Side-chain preferences of an antibody Fv against a CENP-V/GFA domain-containing protein

The target is a CENP-V/GFA domain-containing protein from Alphaproteobacteria, with the sequence: MVKGACECGAITYEMGAELGPVTACHCSQCRKISGHFTAATPAPIEAVAIKGEVRWYRSSQRAQRGFCPTCGSYLFWEEFDGLLYLMAGAFEAPTGLQMDGHIYYGDKGDYYEVRDGLPRYQTGRKSQVIKD

The starting Fv, numbered sequentially along each chain, is: VH: EVQLVQSGAEVKKPGASVKVSCKASGYNFDIDLMHWVRQAPGQGLEWIGGIDTELFLRIYRRKFQGRVTMTADTSTSTVYMELSSLRSEDTAVYYCARVEGYALAYWGQGTLVTVSS VL: DVQVTQSPSSLSASVGDRVTITCRSSQSTNEDDPIYFMSWYLHKPGKAPQLLIYETSNRFSGVPDRFSGSGSGTDFTLTISSLQPEDFATYYCMQSRRYPYTFGQGTKVEIK

Predicted starting complex, target first:
């Protein structure tokens, strides 16, 4: 059972479903909304029990991002396809999860380097892997 | 031009397991979403679950949780559905299908699984 | 789970008739779903189901233009503008907005 919460505790969530690895996204929207890059893993939205009122920002025609309206924690991303992406930073430790790679690495900010040896995709997971 | 070819019909006794294969051709398998649907005699279509090999997701309808396992072998472009603890009501034609546009666009030919004593 | 209620459960019609089949997603939530998440299938005994309409209104490749789909919110329809003898089949709708994916109960179309 994995649990998570926003910083102030007004929003909590839990799921009984097994979670896959955490993927980092370096796209400009993810960088602006989080203050760095995001790190998330998906679950079926019906498997996530959320308590508290989430503030949703419709970031495109097909996607929205969920926040705590009190403390501003960025918690959720959704494309309305039945999956909810959970920001791993809000998970209660120990999570038992590991990172598996980096998407939209071609849009990475210039102020940091990534040296974890994981695949770095130009855009989505089907795109070209960037070499050193 | 996607073609899905399933393994042949199976006859099983109650309590056994069955593993149905679905081999894909005409595209890169390891990036696609594959789902399974069944139809019992005289019944409608019933979604069982699906896998996404890229997201490491396996999503099963609740009634099959604990009895169904879906796996993939990317080297052979083949997905598998294993159903355990078989009962007579599991007698059905089992279909694999590939998702495109939020729909089951390409279907395998079906595999009849008969569970009888 | 999202329930999908299909109507009618069966119908008899003559060649050339206009046929309309409806599906309604679960009434318990009353939230409008994006229209991209309803699809329609034709199923004949002994054959695999065939996709007719995806994303509510888009005809799949090779599907005759007598088949059309429409809908919004919770209400969706499949229309066959001029029924042909080969259209004898059972028709299913399916929602893919939320897991688990769910089919309607089916509509058997019988040619008089």
């Amino acid at each position: 059972m994995v649990k998570g919460a926003c910083e102030c505790g007004a929003i909590t969530y839990e799921m009984g479903a097994e979670l896959g690895p955490v993927t980092a996204c370096h796209c400009s929207q993810c960088r602006k909304i989080s203050g760095h890059f995001t790190a998330a893993t998906p679950a079926p939205i019906e498997a996530v029990a959320i308590k508290g009122e989430v503030r949703w920002y419709r970031s495109s025609q097909r996607a929205q991002r969920g926040f705590c309206p009190t403390c501003g924690s960025y918690l959720f991303w959704e494309e309305f396809d039945g999956l909810l992406y959970l920001m791993a930073g809000a998970f209660e430790a120990p999570t038992g999860l590991q990172m598996d790679g980096h998407i939209y690495y071609g849009d990475k900010g210039d102020y940091y380097e990534v040296r974890d040896g994981l695949p770095r995709y130009q855009t989505g997971r089907k795109s070209q892997v960037i070499k050193d | 031009e996607v073609q899905l070819v399933q393994s042949g019909a199976e006859v099983k006794k109650p309590g056994a397991s069955v593993k149905v294969s679905c081999k894909a051709s005409g595209y890169n398998f390891d990036i696609d979403l594959m789902h399974w649907v069944r139809q019992a005699p005289g019944q409608g279509l019933e979604w069982i679950g699906g896998i996404d090999t890229e997201l490491f997701l396996r999503i099963y309808r609740r009634k099959f949780q604990g009895r169904v396992t879906m796996t993939a072998d990317t080297s052979t472009s083949t997905v598998y559905m294993e159903l355990s603890s078989l009962r007579s009501e599991d007698t059905a034609v089992y279909y694999c299908a590939r998702v495109e546009g939020y729909a089951l666009a390409y279907w395998g030919q079906g595999t009849l699984v008969t569970v009888s004593s | 789970d999202v329930q999908v209620t299909q109507s009618p459960s069966s119908l008899s019609a003559s060649v050339g008739d206009r046929v309309t089949i409806t599906c309604r997603s679960s009434q318990s939530t009353n939230e409008d779903d994006p229209i991209y998440f309803m699809s329609w299938y034709l199923h004949k005994p002994g054959k695999a189901p065939q996709l007719l309409i995806y994303e509510t209104s888009n005809r799949f490749s090779g599907v005759p233009d007598r088949f059309s789909g429409s809908g919004s919110g919770t209400d969706f329809t499949l229309t066959i503008s001029s029924l042909q003898p080969e259209d004898f089949a059972t028709y299913y709708c399916m929602q893919s907005r939320r897991y688990p994916y769910t089919f309607g109960q089916g509509t058997k179309v019988e040619i008089k």

All structures and binding outcomes described here are computational predictions, and none has been measured in an assay.

The first design carries heavy-chain Ile31Phe and is predicted to perform far worse against the target than the starting Fv, which serves as the baseline. Ile31, in CDR-H1, has no steady target contact, and the variant cannot be placed on the target with confidence, so the contacts do not explain the loss.

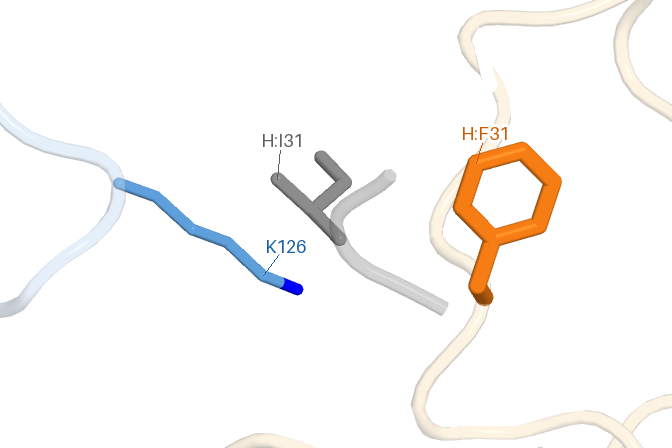
Heavy-chain Ile31Phe is overlaid on the earlier pose near target Lys126, with the old side chain gray, the new one orange and the target blue. Each close-up shows one of several predicted models, with close polar atoms joined by dashes; the text goes by what most predictions agree on, which may be fewer bonds.

Against the baseline, light-chain Tyr36Gln loses heavily on predicted affinity. This CDR-L1 tyrosine also lacks a stable partner on the target, and the glutamine variant has no reliable pose. A ring here may help to shape the loop.

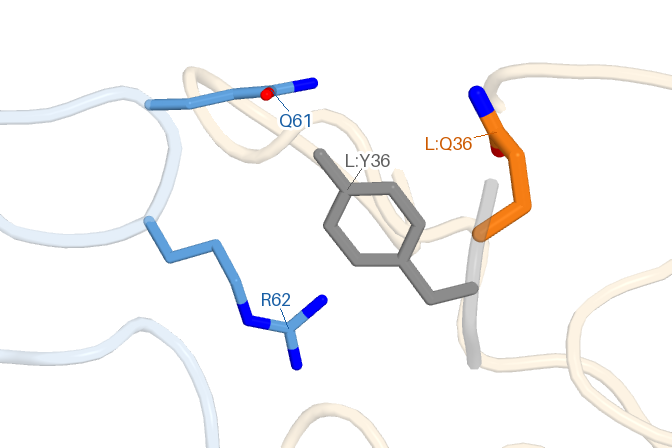
Light-chain Tyr36Gln is overlaid on the earlier pose beside target Gln61 and Arg62.

For heavy-chain Leu33Arg combined with light-chain Tyr36Phe and Tyr99Phe, the computed result is tighter binding. Where Leu33 had no steady contact, Arg33 forms a salt bridge from CDR-H1 to target Asp81. Phe36 keeps a ring and rests against target Gln61, while Phe99 in CDR-L3 retains the packing on target Gly82 and Leu83. Light-chain Arg98 loses its salt bridge to target Glu46. The new charge pair is a plausible benefit, although no edit is isolated. All three enter the baseline.

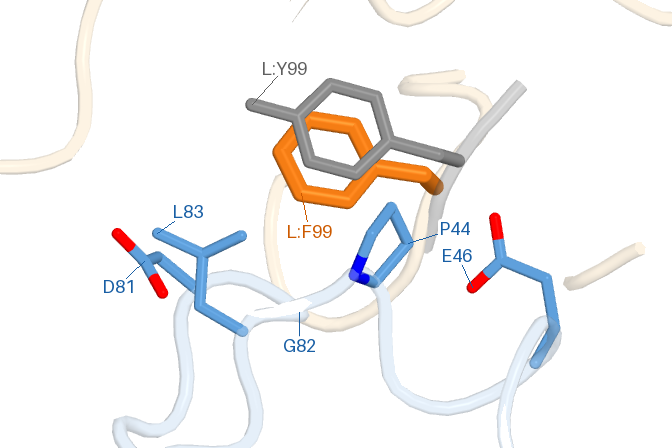
Light-chain Tyr99Phe is shown with target Pro44, Glu46, Asp81, Gly82 and Leu83.

Heavy-chain Phe56Arg and Tyr102His together probably leave the Fv binding more tightly. In CDR-H2, Arg56 lies against target Pro21 as the phenylalanine did. In CDR-H3, Tyr102 touched target Arg62, Glu79 and Asp81 and hydrogen-bonded to Glu79; the smaller histidine stays on Asp81 and bonds to the Glu79 backbone. Their contributions cannot be separated, and both edits are carried forward.

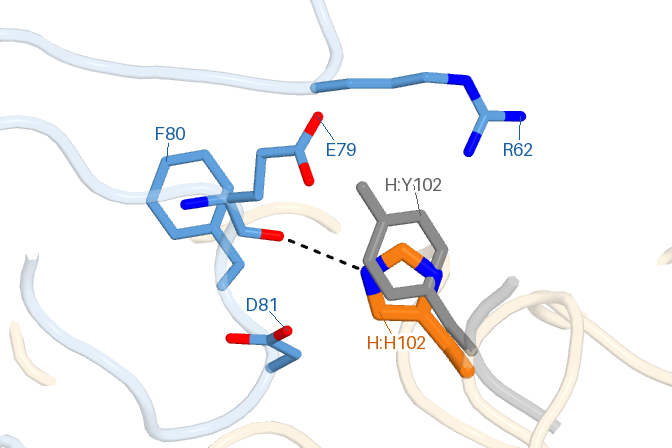
Heavy-chain Tyr102His is shown with target Arg62, Glu79, Phe80 and Asp81.

The design pairing heavy-chain Arg56Ser with light-chain Arg97Phe is predicted to perform worse than the baseline. Ser56 scarcely reaches target Pro21. Phe97, in CDR-L3, preserves the contact with target Phe80 and the backbone hydrogen bond to target Gly82, but cannot replace the salt bridge to target Glu78. Heavy-chain His102 and light-chain Tyr101 also lose their bonds to the target backbone. Either edit could be responsible.

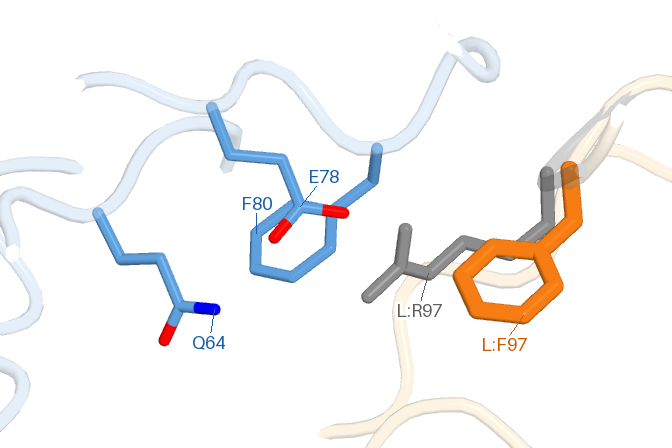
Light-chain Arg97Phe is shown with target Gln64, Glu78 and Phe80.

Light-chain Pro100Ala loses to the baseline on modelled affinity by a wide margin. The proline makes no steady target contact, yet no dependable pose emerges with alanine. Proline restricts the backbone, so it may hold CDR-L3 in a shape that its neighbours need.

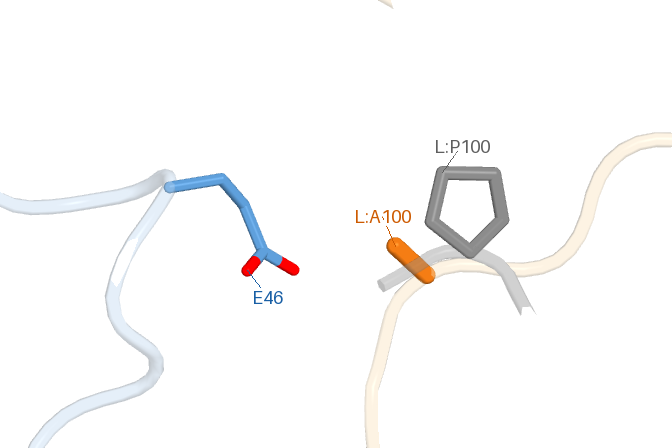
Light-chain Pro100Ala is shown with target Glu46.

Computation gives weaker binding for heavy-chain Arg56Ile. Both side chains meet target Pro21, so the contacts leave the difference unexplained. Arginine's long, flexible chain may suit this loop better than a short, branched one.

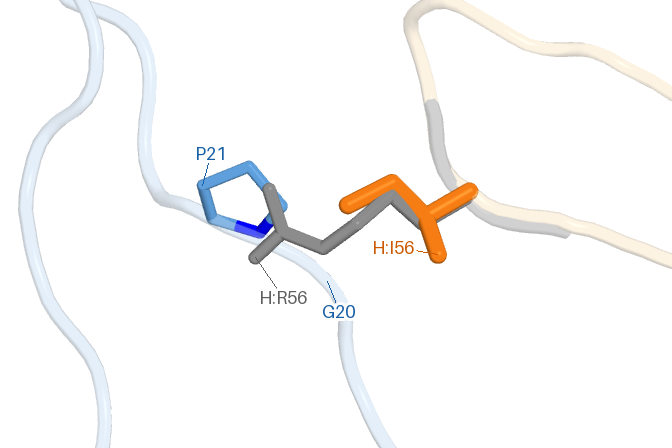
Heavy-chain Arg56Ile is shown with target Gly20 and Pro21.

Heavy-chain Glu54Asp is expected to leave the Fv binding more tightly. Shortening this CDR-H2 acid by one methylene moves its salt bridge from target Arg125 to Lys126, against which it also packs. Heavy-chain Leu55 now meets target Arg125, and heavy-chain Arg56 reaches target Gly20, suggesting that the loop settles more closely. This design becomes the baseline.

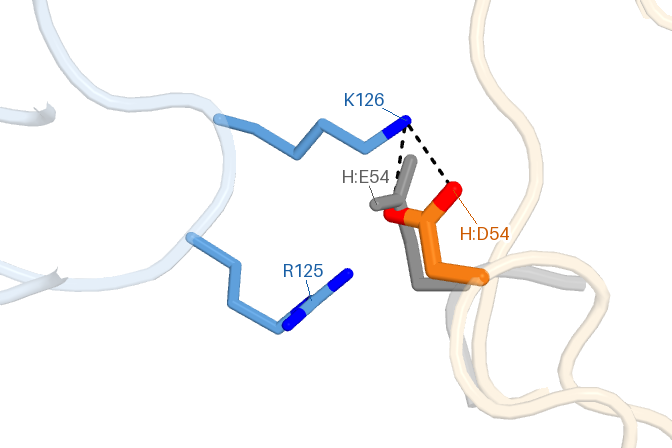
Heavy-chain Glu54Asp is shown with target Arg125 and Lys126.

The light-chain Pro100His variant is predicted to perform far worse than the baseline. Unlike proline, histidine touches target Asp81 and hydrogen-bonds to its backbone. However, heavy-chain His102 loses its bond to target Glu79, light-chain Phe37 leaves target Phe80, and heavy-chain Asp54 switches from target Lys126 to Arg125. Together with the alanine result, this suggests a structural role for proline that a new contact cannot replace.

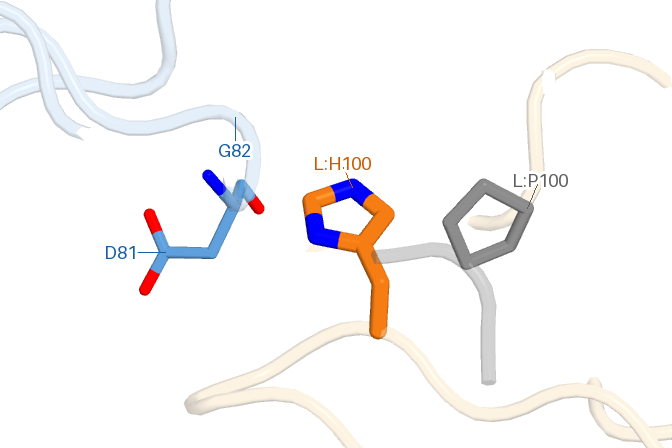
Light-chain Pro100His is shown with target Asp81 and Gly82, with the old binder overlaid on the new pose.

Against the baseline, light-chain Tyr101Ala loses on predicted affinity. The CDR-L3 tyrosine hydrogen-bonds to the backbone of target Asp81, whereas alanine has neither the reach nor the hydroxyl and makes no steady contact. An added salt bridge between heavy-chain Asp54 and target Arg125 apparently does not compensate.

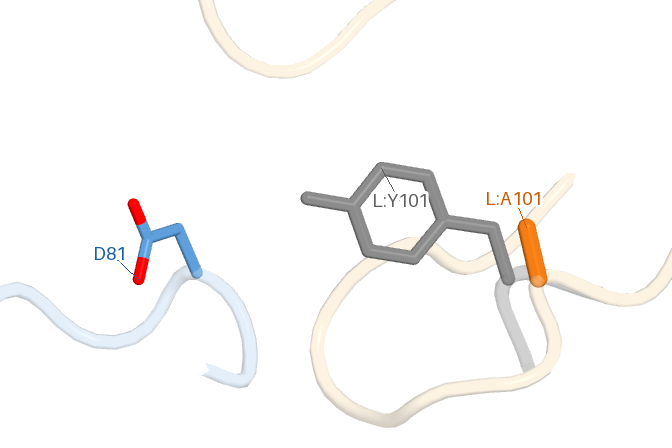
Light-chain Tyr101Ala is shown with target Asp81.

For heavy-chain Arg33Asn and His102Tyr with light-chain Phe36Tyr, computed binding is much weaker. Neutral Asn33 gives up the salt bridge to target Asp81. Tyr102 still touches that aspartate and bonds to target Glu79, though no longer through the glutamate's backbone, and neither ring at light-chain position 36 has a steady contact. Heavy-chain Asp54 also loses its bridge to target Lys126. The missing charge pairs are a likely cause, but the edits are not separated.

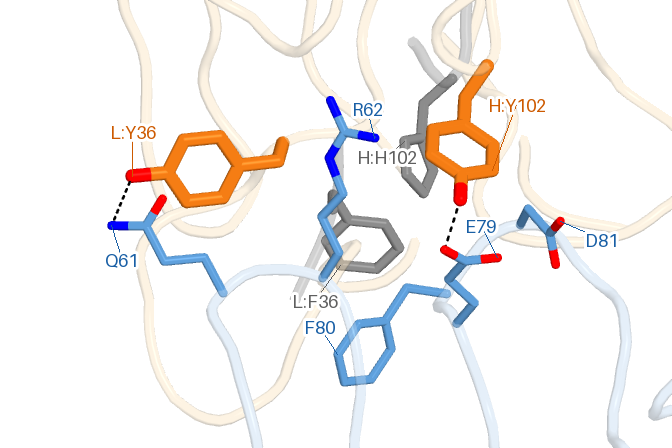
Heavy-chain His102Tyr and light-chain Phe36Tyr are shown with target Gln61, Arg62, Glu79, Phe80 and Asp81.

Heavy-chain Leu55Ile and His102Trp with light-chain Asp32Met probably leave the Fv binding far less tightly. Ile55 keeps target Pro42 but exchanges Arg125 for Pro21. Trp102 lies against target Arg62 and Asp81 without histidine's bond to Glu79, and Met32 in CDR-L1 reaches target Arg58, where aspartate had no steady contact. The added packing does not rescue the combination.

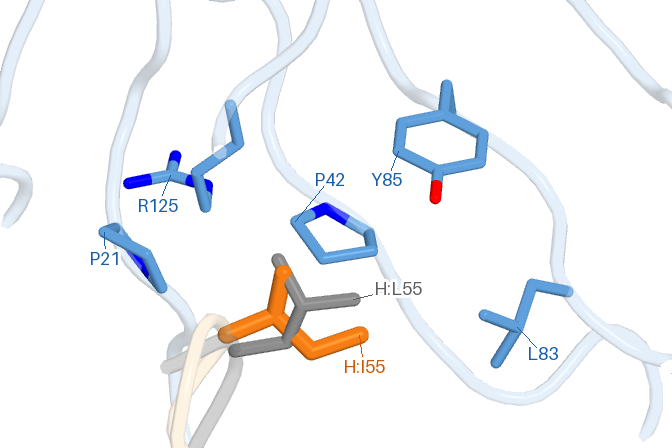
Heavy-chain Leu55Ile is shown with target Pro21, Pro42, Leu83, Tyr85 and Arg125.

The design with heavy-chain Asn28Trp and Asp32Lys and light-chain Phe99Leu is predicted to perform far worse than the baseline. Beforehand, Asn28 has no steady contact, Asp32 grazes target Lys126, and Phe99 covers target Gly82 and Leu83. Repulsion between the lysines or loss of the ring could matter, but the variant's pose is too uncertain to tell.

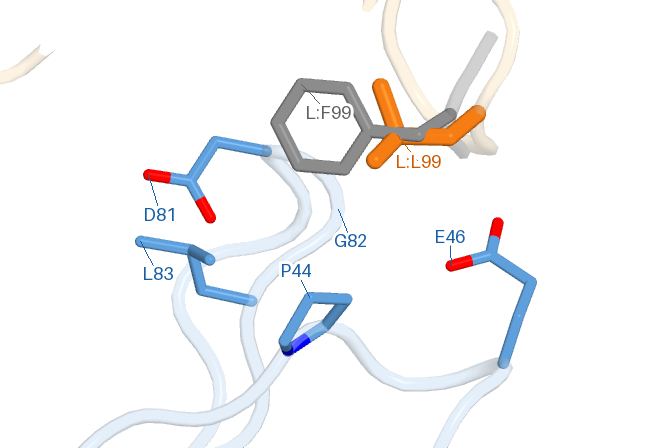
Light-chain Phe99Leu is overlaid on the earlier pose with target Pro44, Glu46, Asp81, Gly82 and Leu83.

On its own, heavy-chain His102Trp loses heavily to the baseline on predicted affinity. Tryptophan keeps the contact with target Asp81 and the Glu79 backbone bond, and adds packing on target Arg62 and Glu79 and a bond to the Phe80 backbone. These contacts do not account for the result, though the bulky indole may fit with strain. This edit could also suffice to explain the poor result of the earlier combination containing it.

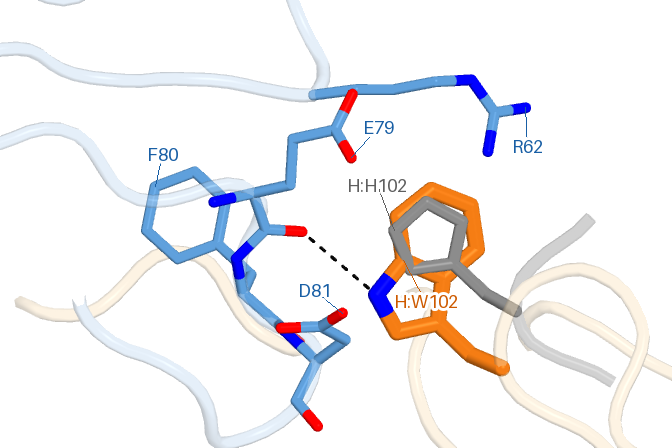
Heavy-chain His102Trp is shown with target Arg62, Glu79, Phe80 and Asp81.

For heavy-chain Asp54Tyr with light-chain Ser96Thr and Pro100Asn, the computation gives far weaker binding. Tyr54 trades the salt bridge with target Lys126 for packing on target Pro21 and Arg125 and a hydrogen bond to target Asp100. Thr96 loses serine's faint contact with target Phe80, Asp81 and Gly82, while Asn100, like proline, has no steady partner. Target Lys126 now lies near the like charge of heavy-chain Arg98. Both this and the removal of proline may contribute.

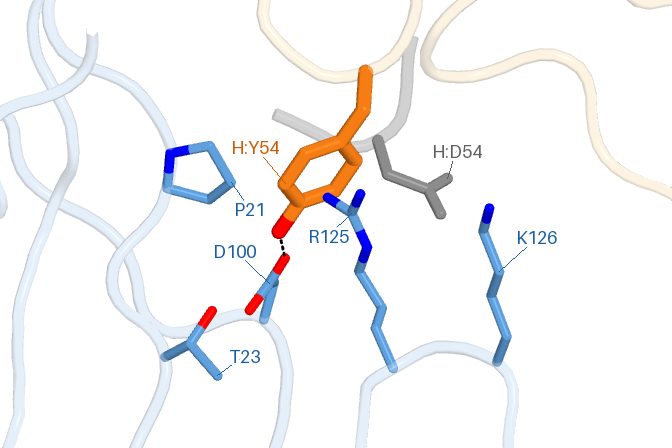
Heavy-chain Asp54Tyr is shown with target Pro21, Thr23, Asp100, Arg125 and Lys126.

Heavy-chain Asp30Arg is expected to leave the Fv binding less tightly. The CDR-H1 aspartate forms a salt bridge with target Lys126, which arginine only brushes. The bridge from heavy-chain Asp54 disappears too, and heavy-chain Arg98 again lies near the lysine, consistent with a need for negative charge here.

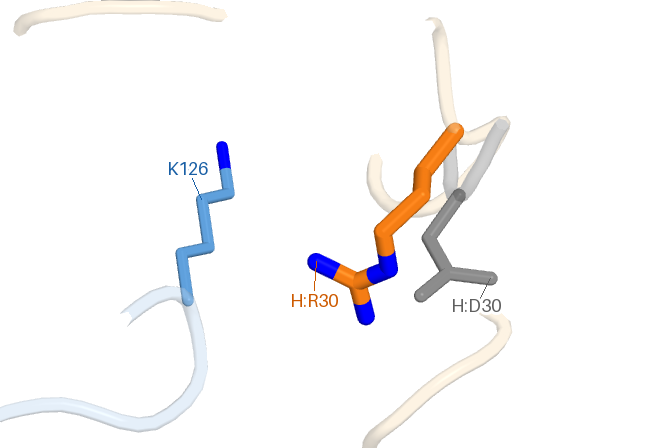
Heavy-chain Asp30Arg is shown with target Lys126.

The light-chain Arg98Gly variant is predicted to perform worse than the baseline. This CDR-L3 arginine leans on Ile45 in a target helix, whereas glycine makes only glancing contact with target Gly82. Lost packing and a more flexible loop are both plausible causes.

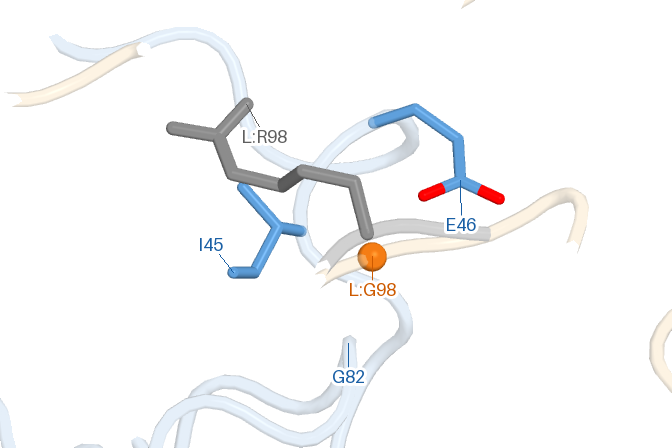
Light-chain Arg98Gly is shown with target Ile45, Glu46 and Gly82.

The best design overall carries heavy-chain Leu33Arg, Glu54Asp, Phe56Arg and Tyr102His with light-chain Tyr36Phe and Tyr99Phe. It is predicted to bind far better than the starting Fv, and its sequence is: VH: EVQLVQSGAEVKKPGASVKVSCKASGYNFDIDRMHWVRQAPGQGLEWIGGIDTDLRLRIYRRKFQGRVTMTADTSTSTVYMELSSLRSEDTAVYYCARVEGHALAYWGQGTLVTVSS VL: DVQVTQSPSSLSASVGDRVTITCRSSQSTNEDDPIFFMSWYLHKPGKAPQLLIYETSNRFSGVPDRFSGSGSGTDFTLTISSLQPEDFATYYCMQSRRFPYTFGQGTKVEIK

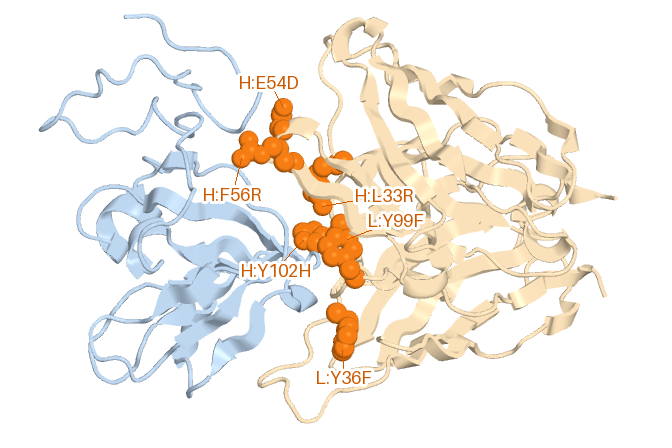
The final complex is shown with the target pale blue, the binder pale orange and side chains that differ from the start as orange spheres.

The predictions favor a binder that surrounds the target segment from Glu78 to Leu83. Heavy-chain Arg33 and light-chain Arg97 pair with target Asp81 and Glu78, respectively, while a compact heavy-chain His102 and light-chain Tyr101 hydrogen-bond to the segment's backbone and light-chain Phe99 supplies aromatic packing. At target Lys126, they favor short acids at heavy-chain positions 30 and 54. Long arginine side chains at heavy-chain position 56 and light-chain position 98 provide packing against target Pro21 and Ile45.

The predictions disfavor positive charge near target Lys126, tryptophan at heavy-chain position 102, and trimming away the side chains that reach the target. They also favor keeping light-chain Pro100 and an aromatic residue at light-chain position 36, although neither steadily touches the target in the best design. Added contacts alone do not ensure tighter predicted binding, particularly when they come at the expense of charge pairs or backbone hydrogen bonds.